Mutating a minibinder against a Bacillaceae thiol-disulfide oxidoreductase

Target sequence: MKLRDPLPELTGATTWLNSDALNRQDLIGVTPTLVHFWSISCHLCKNAMPYVNELRDSYQNDVNVIAVHMPLSRQDTDLEKITKVAQAHNMTQPIYIDNELNLSNQFRTRYVPTYYLFDQNGELRHYQTDGKISIIRNRLNRILNK

Starting binder sequence: GKEEDEKLEKLLLEFAKKNPELMKLLEKNVQGEEFITYYLFVQFRKFMRKNGMNGKSVEEAIKAMLEEQLKEFKAEQ

The two are predicted to dock like this:
């Protein structure tokens, strides 16, 4: 995925946690969107999760926050285990379950954690593979002030 | 089942390792060997849903899918 690429349609989930299926059309027009890829077996992802959640909570309706669970092995595909780990890490955002790697392949995401920040028009403005969420927060503030 | 899936995963990795160019691209572009295994498993299932066996053995189908993956990674370079 390259800068200015459009937010893909969010079809092809195994299922969704914490919400009904979300449509690209409902996310675009008003608010930027943070898409974050994680796995239950990813320690770096889980270590960063409190800061992702703090961003979610502090910006409220000024940002859409969507998690994508990308399994790193077949053992990571257990929906009950994913649900329990998400709850343990206070993930209240919508979670796209990507057991078939549909969204991962469309993003060309093959690493976790990976973070994608789209502006209000659904255009990619920033992406990163490290868990320093302060960088994302700074970019989000610039988007929201424009 | 689980046991059949594990057997297929091992076979996919074994065949991928016979192609050093493909393995180099996988190792460069994906998280690690465990995810390479799962990635190939998912890609093979998608390949089979699209193409079926079409008179191929399982091993021939695996080789065909791996050739497709190599082309896709080369196009991404």
């Amino acid at each position: 995925m390259k800068l200015r690429d459009p937010l893909p349609e969010l079809t092809g989930a195994t299922t969704w946690l914490n919400s009904d299926a979300l449509n690209r059309q409902d996310l675009i027009g008003v608010t930027p969107t943070l898409v974050h890829f994680w796995s239950i077996s990813c320690h770096l992802c889980k270590n960063a999760m409190p800061y992702v959640n703090e961003l979610r909570d502090s910006y409220q309706n000024d940002v859409n926050v969507i998690a994508v669970h990308m399994p790193l092995s077949r053992q990571d595909t257990d929906l009950e285990k994913i649900t329990k780990v998400a709850q343990a890490h206070n993930m209240t955002q919508p979670i796209y379950i990507d057991n078939e790697l549909n969204l991962s392949n469309q993003f060309r995401t093959r690493y976790v954690p990976t973070y994608y920040l789209f502006d209000q028009n659904g255009e990619l403005r920033h992406y990163q593979t490290d868990g320093k969420i302060s960088i994302i927060r700074n970019r989000l503030n610039r988007i929201l002030n424009k | 089942g689980k046991e059949e899936d594990e057997k297929l995963e091992k076979l996919l990795l074994e065949f991928a390792k016979k192609n050093p160019e493909l393995m180099k691209l996988l190792e460069k572009n994906v998280q690690g060997e465990e995810f390479i295994t799962y990635y190939l498993f998912v890609q093979f299932r998608k390949f089979m849903r699209k193409n079926g066996m079409n008179g191929k053995s399982v091993e021939e189908a695996i080789k065909a899918m791996l050739e497709e993956q190599l082309k896709e990674f080369k196009a991404e370079q």

The site on this oxidoreductase consists mostly of loops and takes in three stretches: Met70 to Thr77, Asn99 to Asn105, and Arg108 to Val112. The binder's third helix lies against the first two, with its Phe35 and Tyr38 packed around the target's Pro71 and Leu101. Acidic residues on the binder's first helix meet the target's Arg74, while the loop before its third helix, along with its fourth helix, meets the target's Arg110.

All structures and binding outcomes here are computed predictions, not measurements. Each candidate is made from the working design, the best so far, and compared with it. Mutations carry forward only where stated.

1. What does Q31L+E34G, in the binder's loop and third helix, do to the starting design? Result: predicted affinity is much lower. Gln31 hydrogen-bonds to the backbone of the target's Arg110 and Val112 and packs against Leu72 and Tyr111, but leucine keeps only the Tyr111 contact. Glycine gives up Glu34's packing on the target's Ser73 and, being flexible, may also loosen the helix. Either mutation could be responsible.

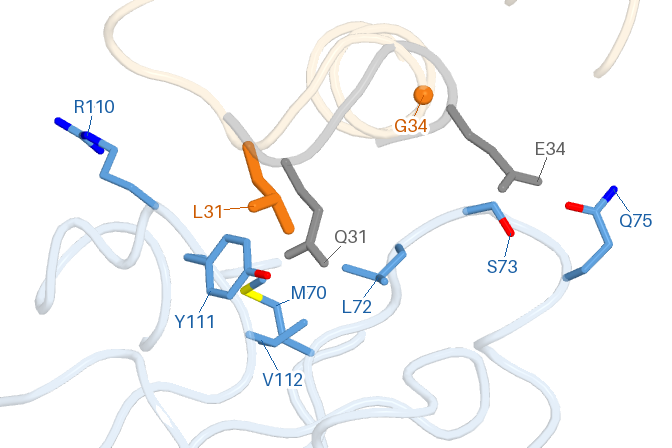
Q31L+E34G near the target's Leu72, Ser73 and Arg110 to Val112, with old side chains gray, new ones orange and target residues blue. In every panel, a dashed line is a polar contact in that particular model; only those that persist from model to model count as bonds in the text.

2. How does Q31P+R45K fare? Result: predicted affinity is about the same. Pro31 lacks the glutamine's hydrogen bonds and only grazes the target's Leu72 and Arg110, while neither residue at binder position 45 makes a lasting contact. The binder's Tyr39 gains packing on the target's Leu101. Perhaps that gain or proline's rigidity compensates, but the contacts do not clearly explain why the losses cost so little.

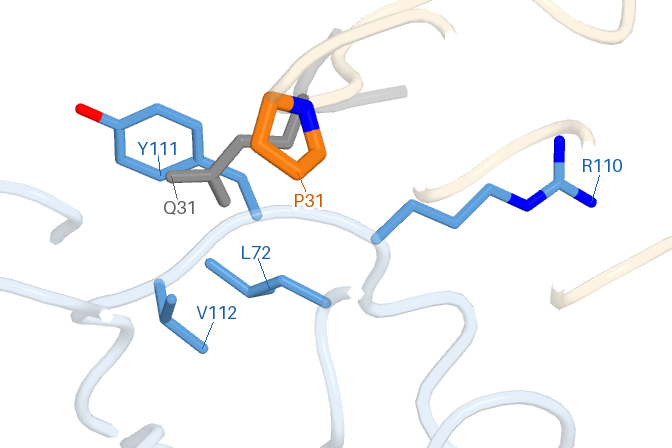
Q31P beside the target's Leu72, Arg110, Tyr111 and Val112.

3. What follows from N29W+Y38V, in the second and third helices? Result: predicted affinity is far lower. Tyr38 spans the target's Pro71, Ser73, Arg74, Thr77 and Leu101 and hydrogen-bonds to the Asn99 backbone, whereas valine reaches only Ser73 and Arg74. Trp29 adds packing on the target's Asn105 and Arg110, but the binder's Val30 and Gln31 lose contacts there. Both the missing ring and a disturbed loop are plausible causes.

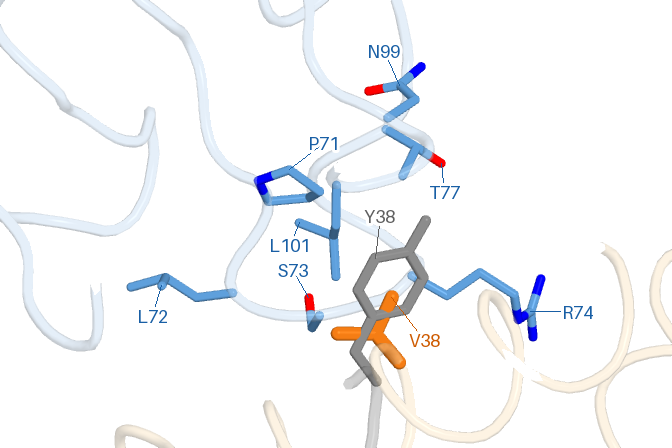
Y38V among the target's Pro71, Ser73, Arg74, Thr77, Asn99 and Leu101.

4. What happens with E34K, a charge reversal in the third helix? Result: predicted affinity is essentially unchanged. Glu34 packs against the target's Ser73, while lysine merely brushes Leu72, and the binder's Gln31 adds packing on the target's Val112. The glutamate has no salt bridge to the target, which may be why its charge matters little.

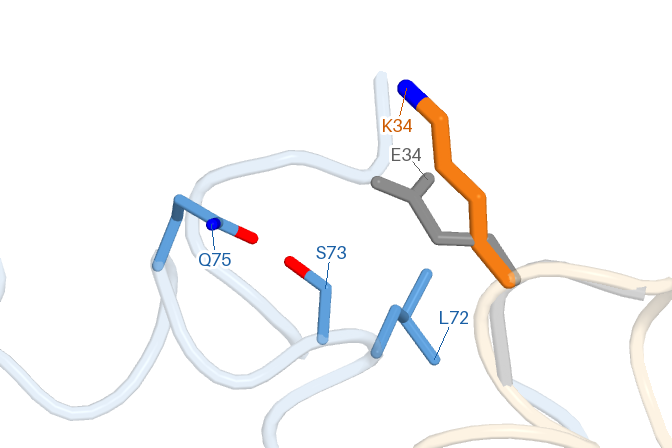
E34K near the target's Leu72, Ser73 and Gln75.

5. How does F35Q, in the same helix, compare? Result: predicted affinity is lower. Phe35 nestles among the target's Met70, Pro71, Leu72, Leu101 and Arg110, and its backbone hydrogen-bonds with that of Leu72. Glutamine retains only packing on Leu72, and the binder's Val30 and Gln31 lose contacts too. A polar amide seems a poor substitute for an aromatic ring in this largely hydrophobic patch.

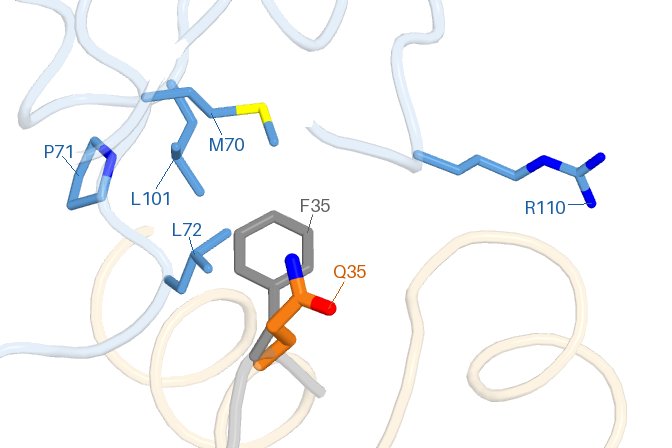
F35Q among the target's Met70, Pro71, Leu72, Leu101 and Arg110.

6. What is the effect of V30I in the loop? Result: predicted affinity is higher, and this candidate becomes the working design. Both residues pack against the target's Arg110, although isoleucine loses the backbone hydrogen bond to Tyr111. No new contact explains the gain. Arginine has a nonpolar stem beneath its charged tip, and the extra carbon may cover that stem better.

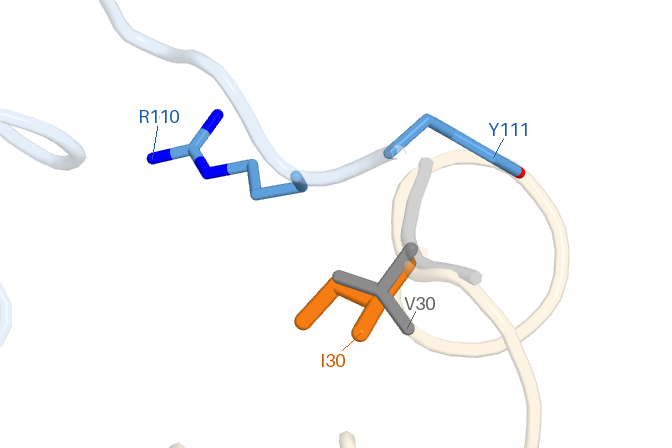
V30I beside the target's Arg110 and Tyr111.

7. What about E76D in the fourth helix? Result: the candidate has lower predicted affinity. The binder's Glu76 packs on the target's Arg108 and forms salt bridges with both Arg108 and Arg110. Aspartate keeps only the bridge to Arg108. It carries the same charge but is one carbon shorter, so the likely problem is reach.

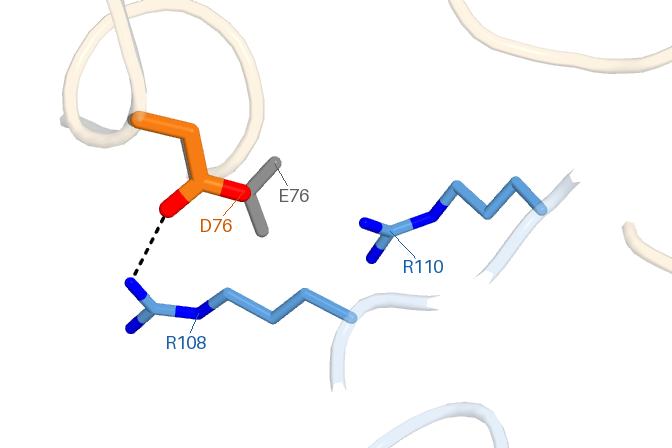
E76D with the target's Arg108 and Arg110.

8. How does K2E+Q43M, in the first and third helices, turn out? Result: predicted affinity is higher, so both mutations join Ile30 in the working design. Lys2 hardly meets the target's Arg74, whereas Glu2 forms a salt bridge with it, and the binder's Phe41 now packs there too. Met43 gives up Gln43's hydrogen bond to the target's Asn105. Replacing a like charge with an opposite one is an appealing explanation, but neither mutation is tested alone.

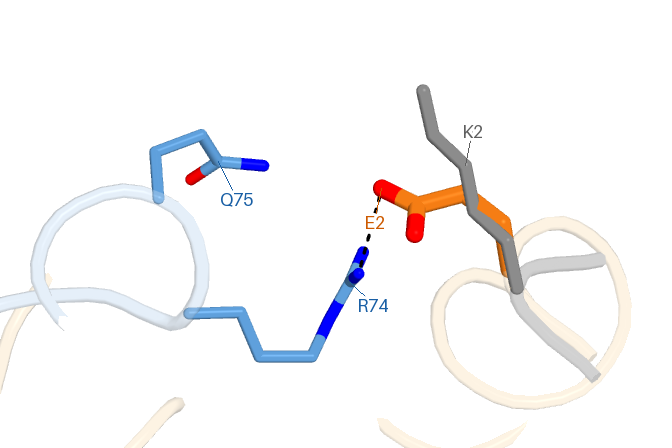
K2E near the target's Arg74 and Gln75.

9. What does Q31V+F41W do? Result: predicted affinity is much lower. Val31 still packs on the target's Tyr111 but lacks Gln31's hydrogen bonds to Arg110 and Val112, and the binder's Lys28 loses its backbone bond to Tyr111. Trp41 rests on the target's Arg74 as Phe41 does. The visible losses lie around the loop, though the bulkier ring could also contribute.

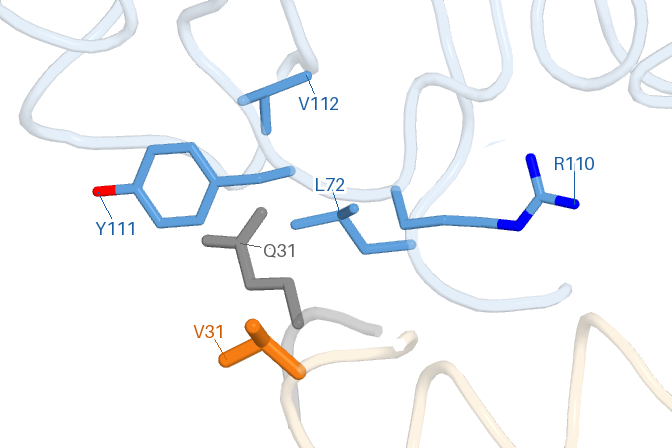
Q31V beside the target's Leu72, Arg110, Tyr111 and Val112.

10. What comes of E9Q+K46R, in the first and third helices? Result: this pair gives far lower predicted affinity. Neutral Gln9 loses Glu9's salt bridge and packing with the target's Arg74. Arg46 keeps Lys46's hydrogen bonds to the target's Glu100 backbone and Asn102, adds one to the Leu101 backbone, and shifts its packing from Glu100 to Asn102. The binder's Arg49 meanwhile loses its salt bridge to Glu100. The lost charge pairs may outweigh the added hydrogen bond.

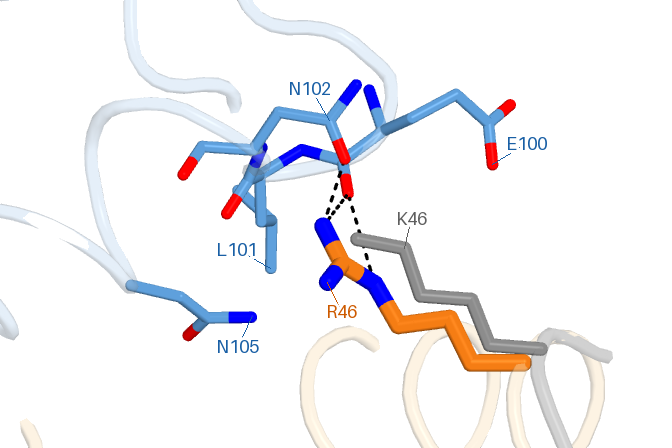
K46R beside the target's Glu100, Leu101, Asn102 and Asn105.

11. How does E9M+Y38W compare? Result: predicted affinity is lower. Unlike Glu9, methionine has no lasting hold on the target's Arg74, although the binder's Asp5 picks up a salt bridge there. Trp38 keeps the target's Ser73, Arg74 and Thr77 and gains Leu72, but loses Pro71, Leu101 and the hydrogen bond to Asn99. Tryptophan cannot reproduce tyrosine's shape or hydroxyl, yet the missing acid may matter as well.

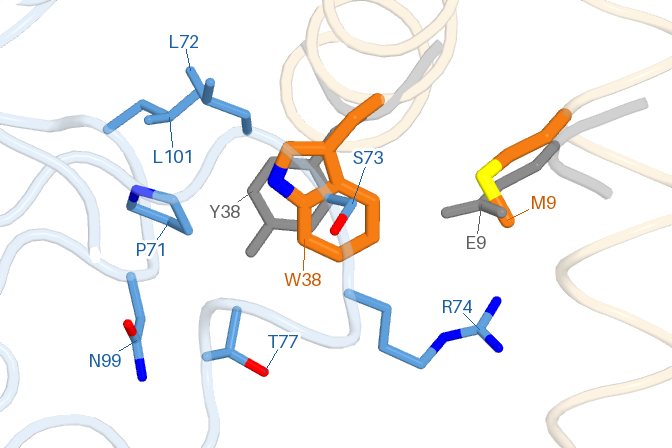
E9M+Y38W near the target's Pro71 to Arg74, Thr77, Asn99 and Leu101.

12. What happens with N29E+F73Y, in the second and fourth helices? Result: predicted affinity comes out lower. Asn29 only grazes the target, while Glu29 forms a salt bridge with its Arg110. However, the binder's Tyr73 loses most of Phe73's packing on that arginine, and its Lys28 and Gln31 lose their hydrogen bonds to the same target loop. The new salt bridge may come at the expense of the arrangement around it.

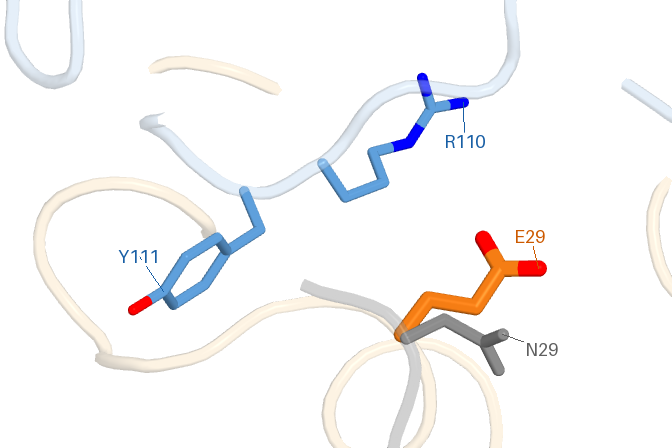
N29E beside the target's Arg110 and Tyr111.

13. What is the effect of E2Q+Y39N, in the first and third helices? Result: predicted affinity is much lower. Gln2 cannot make Glu2's salt bridge with the target's Arg74. Tyr39 only brushes the target's Leu101, Asn105 and Arg110, and asparagine no longer reaches Arg110. The binder's Phe73 packing and Glu76 salt bridge with that arginine also vanish, hinting that the tyrosine supports its neighbors, though the pair prevents a firm attribution.

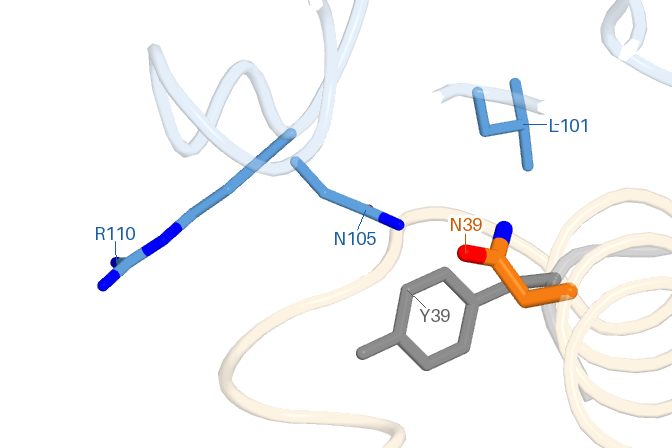
Y39N near the target's Leu101, Asn105 and Arg110.

14. What does Q31L do by itself? Result: predicted affinity is lower. Leucine stays against the target's Tyr111 but loses the hydrogen bonds to Arg110 and Val112. The binder's Lys28 also loses its bond to Tyr111, and its Phe73 and Glu76 let go of Arg110. Since the candidate with Pro31 lacks the glutamine's bonds without a predicted penalty, the cost here may lie in how leucine unsettles the surrounding contacts.

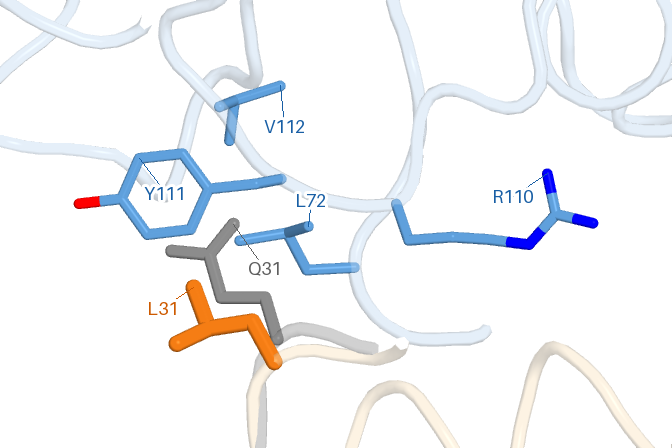
Q31L beside the target's Leu72, Arg110, Tyr111 and Val112.

15. How does F41Y, in the third helix, fare? Result: predicted affinity stays about level. Both rings pack against the target's Arg74, and nothing else shifts at the interface. An aromatic face suits the flat end of an arginine, and the added hydroxyl appears to be tolerated without finding a partner on the target.

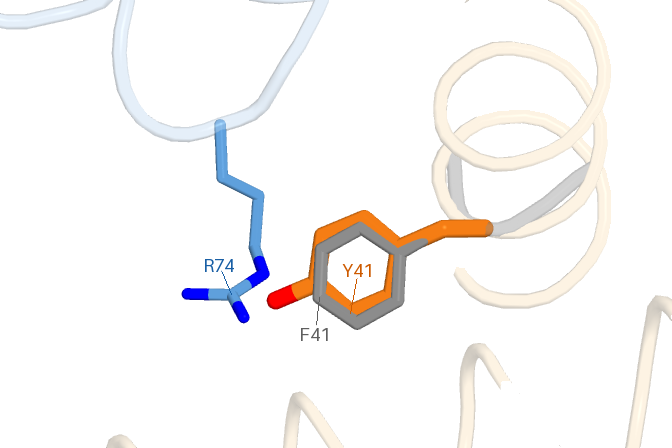
F41Y with the target's Arg74.

16. What follows from N29G+E34L? Result: the pair has lower predicted affinity. Gly29, like Asn29, scarcely meets the target, and Leu34 packs on the target's Ser73 as Glu34 does. The clear loss is the backbone hydrogen bond from the binder's Lys28 to the target's Tyr111. Glycine may loosen the end of the second helix, but a cost from leucine cannot be excluded.

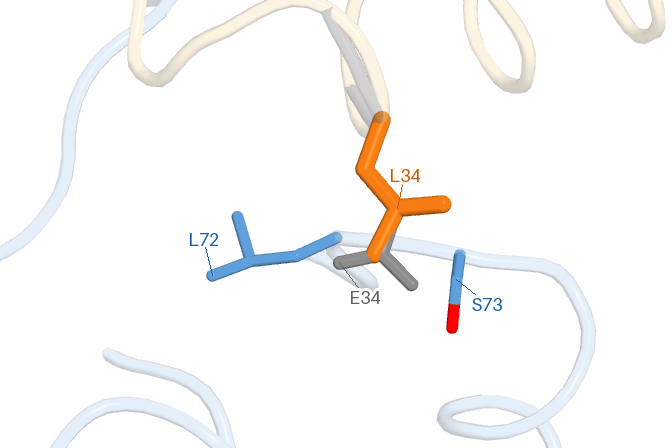
E34L beside the target's Leu72 and Ser73.

17. What about I30M in the loop? Result: predicted affinity is higher, and Met30 enters the working design. Methionine keeps isoleucine's packing on the target's Arg110 and restores the backbone hydrogen bond to Tyr111. The binder's Gln31 and Tyr39 gain packing on the target's Leu72 and Leu101, respectively, while its Phe35 loses Pro71. A longer, unbranched side chain may cover the arginine while letting the loop settle more comfortably.

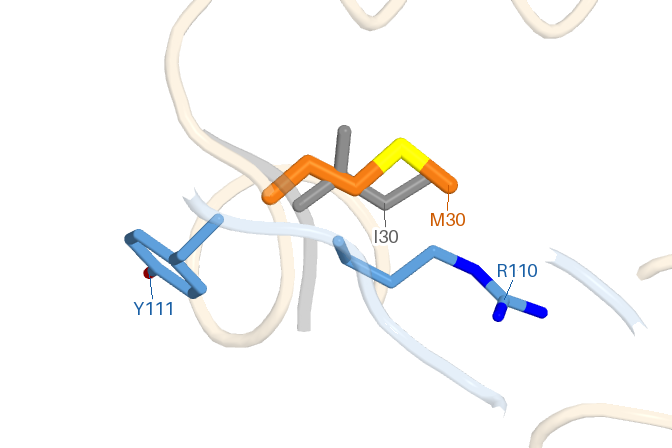
I30M beside the target's Arg110 and Tyr111.

18. What does Y39Q, in the third helix, do? Result: predicted affinity is far lower. Tyr39 packs on the target's Leu101, which glutamine only grazes. The binder's Glu76 also loses its salt bridge to the target's Arg110, although its Asn29 gains packing there. The penalty is large for so little direct contact, suggesting that the ring both covers the leucine and helps organize the region around Arg110.

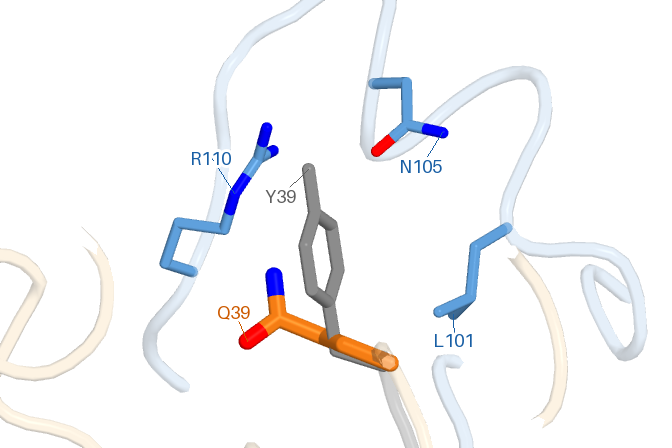
Y39Q near the target's Leu101, Asn105 and Arg110.

19. How does E34Y+Y39A compare? Result: predicted affinity is much lower. Tyr34 makes only glancing contact with the target's Leu72 and Ser73, in place of Glu34's packing on Ser73. Ala39 is too short to keep Tyr39's packing on the target's Leu101. Removing that ring is the likelier cause, given the outcome of Y39Q, although Tyr34 may add to the loss.

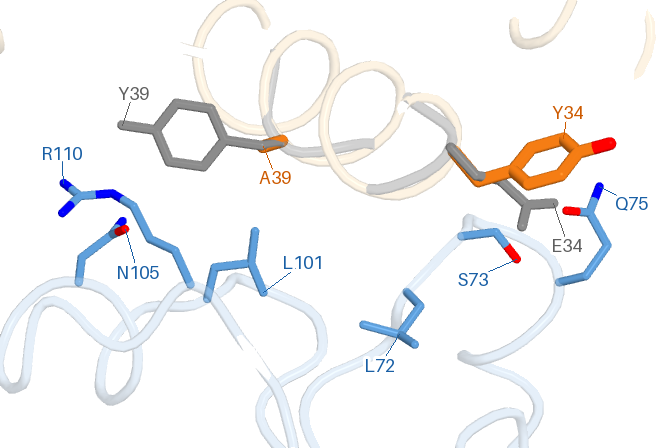
E34Y+Y39A near the target's Leu72, Ser73, Leu101, Asn105 and Arg110.

The best design overall is candidate 17, which differs from the start by K2E+V30M+Q43M. Its predicted affinity is much higher than that of the starting design, and its interface is modelled with confidence.

Final binder sequence: GEEEDEKLEKLLLEFAKKNPELMKLLEKNMQGEEFITYYLFVMFRKFMRKNGMNGKSVEEAIKAMLEEQLKEFKAEQ

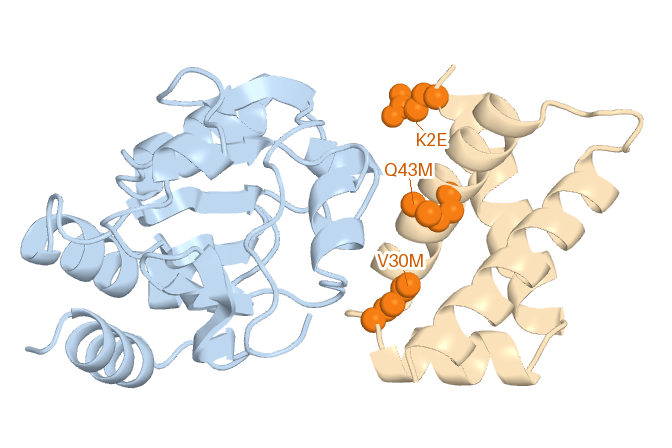
The final complex, with the target pale blue, the binder pale orange and the side chains that differ from the start as orange spheres.

For this target, the predictions favor an aromatic center on the binder's third helix. Phe35 covers the hydrophobic patch around the target's Met70, Leu72 and Leu101, and Tyr39 adds to the packing on Leu101. Glutamine is disfavored at both positions. Tyr38 bridges the target's Pro71 and Asn99 stretches and seems worth keeping, though its replacements are tested only in pairs.

Around the target's Arg110, the predictions favor a hydrophobic residue at binder position 30, with methionine ahead of isoleucine and isoleucine ahead of valine. They also favor glutamate over aspartate at position 76, long enough to reach both the target's Arg108 and Arg110. Glutamine is preferred to leucine at binder position 31, although a candidate with proline there holds level.

Evidence from paired mutations supports acids at binder positions 2 and 9 facing the target's Arg74, and keeping the binder's Lys46 beside the target's Glu100 and Asn102. There is some freedom at binder position 34, which accepts lysine, and position 41, which accepts tyrosine. The predictions argue against shrinking the central rings, shortening or neutralizing the acids that meet target arginines, and adding a contact at the expense of those already holding the target's Arg110 to Val112 loop.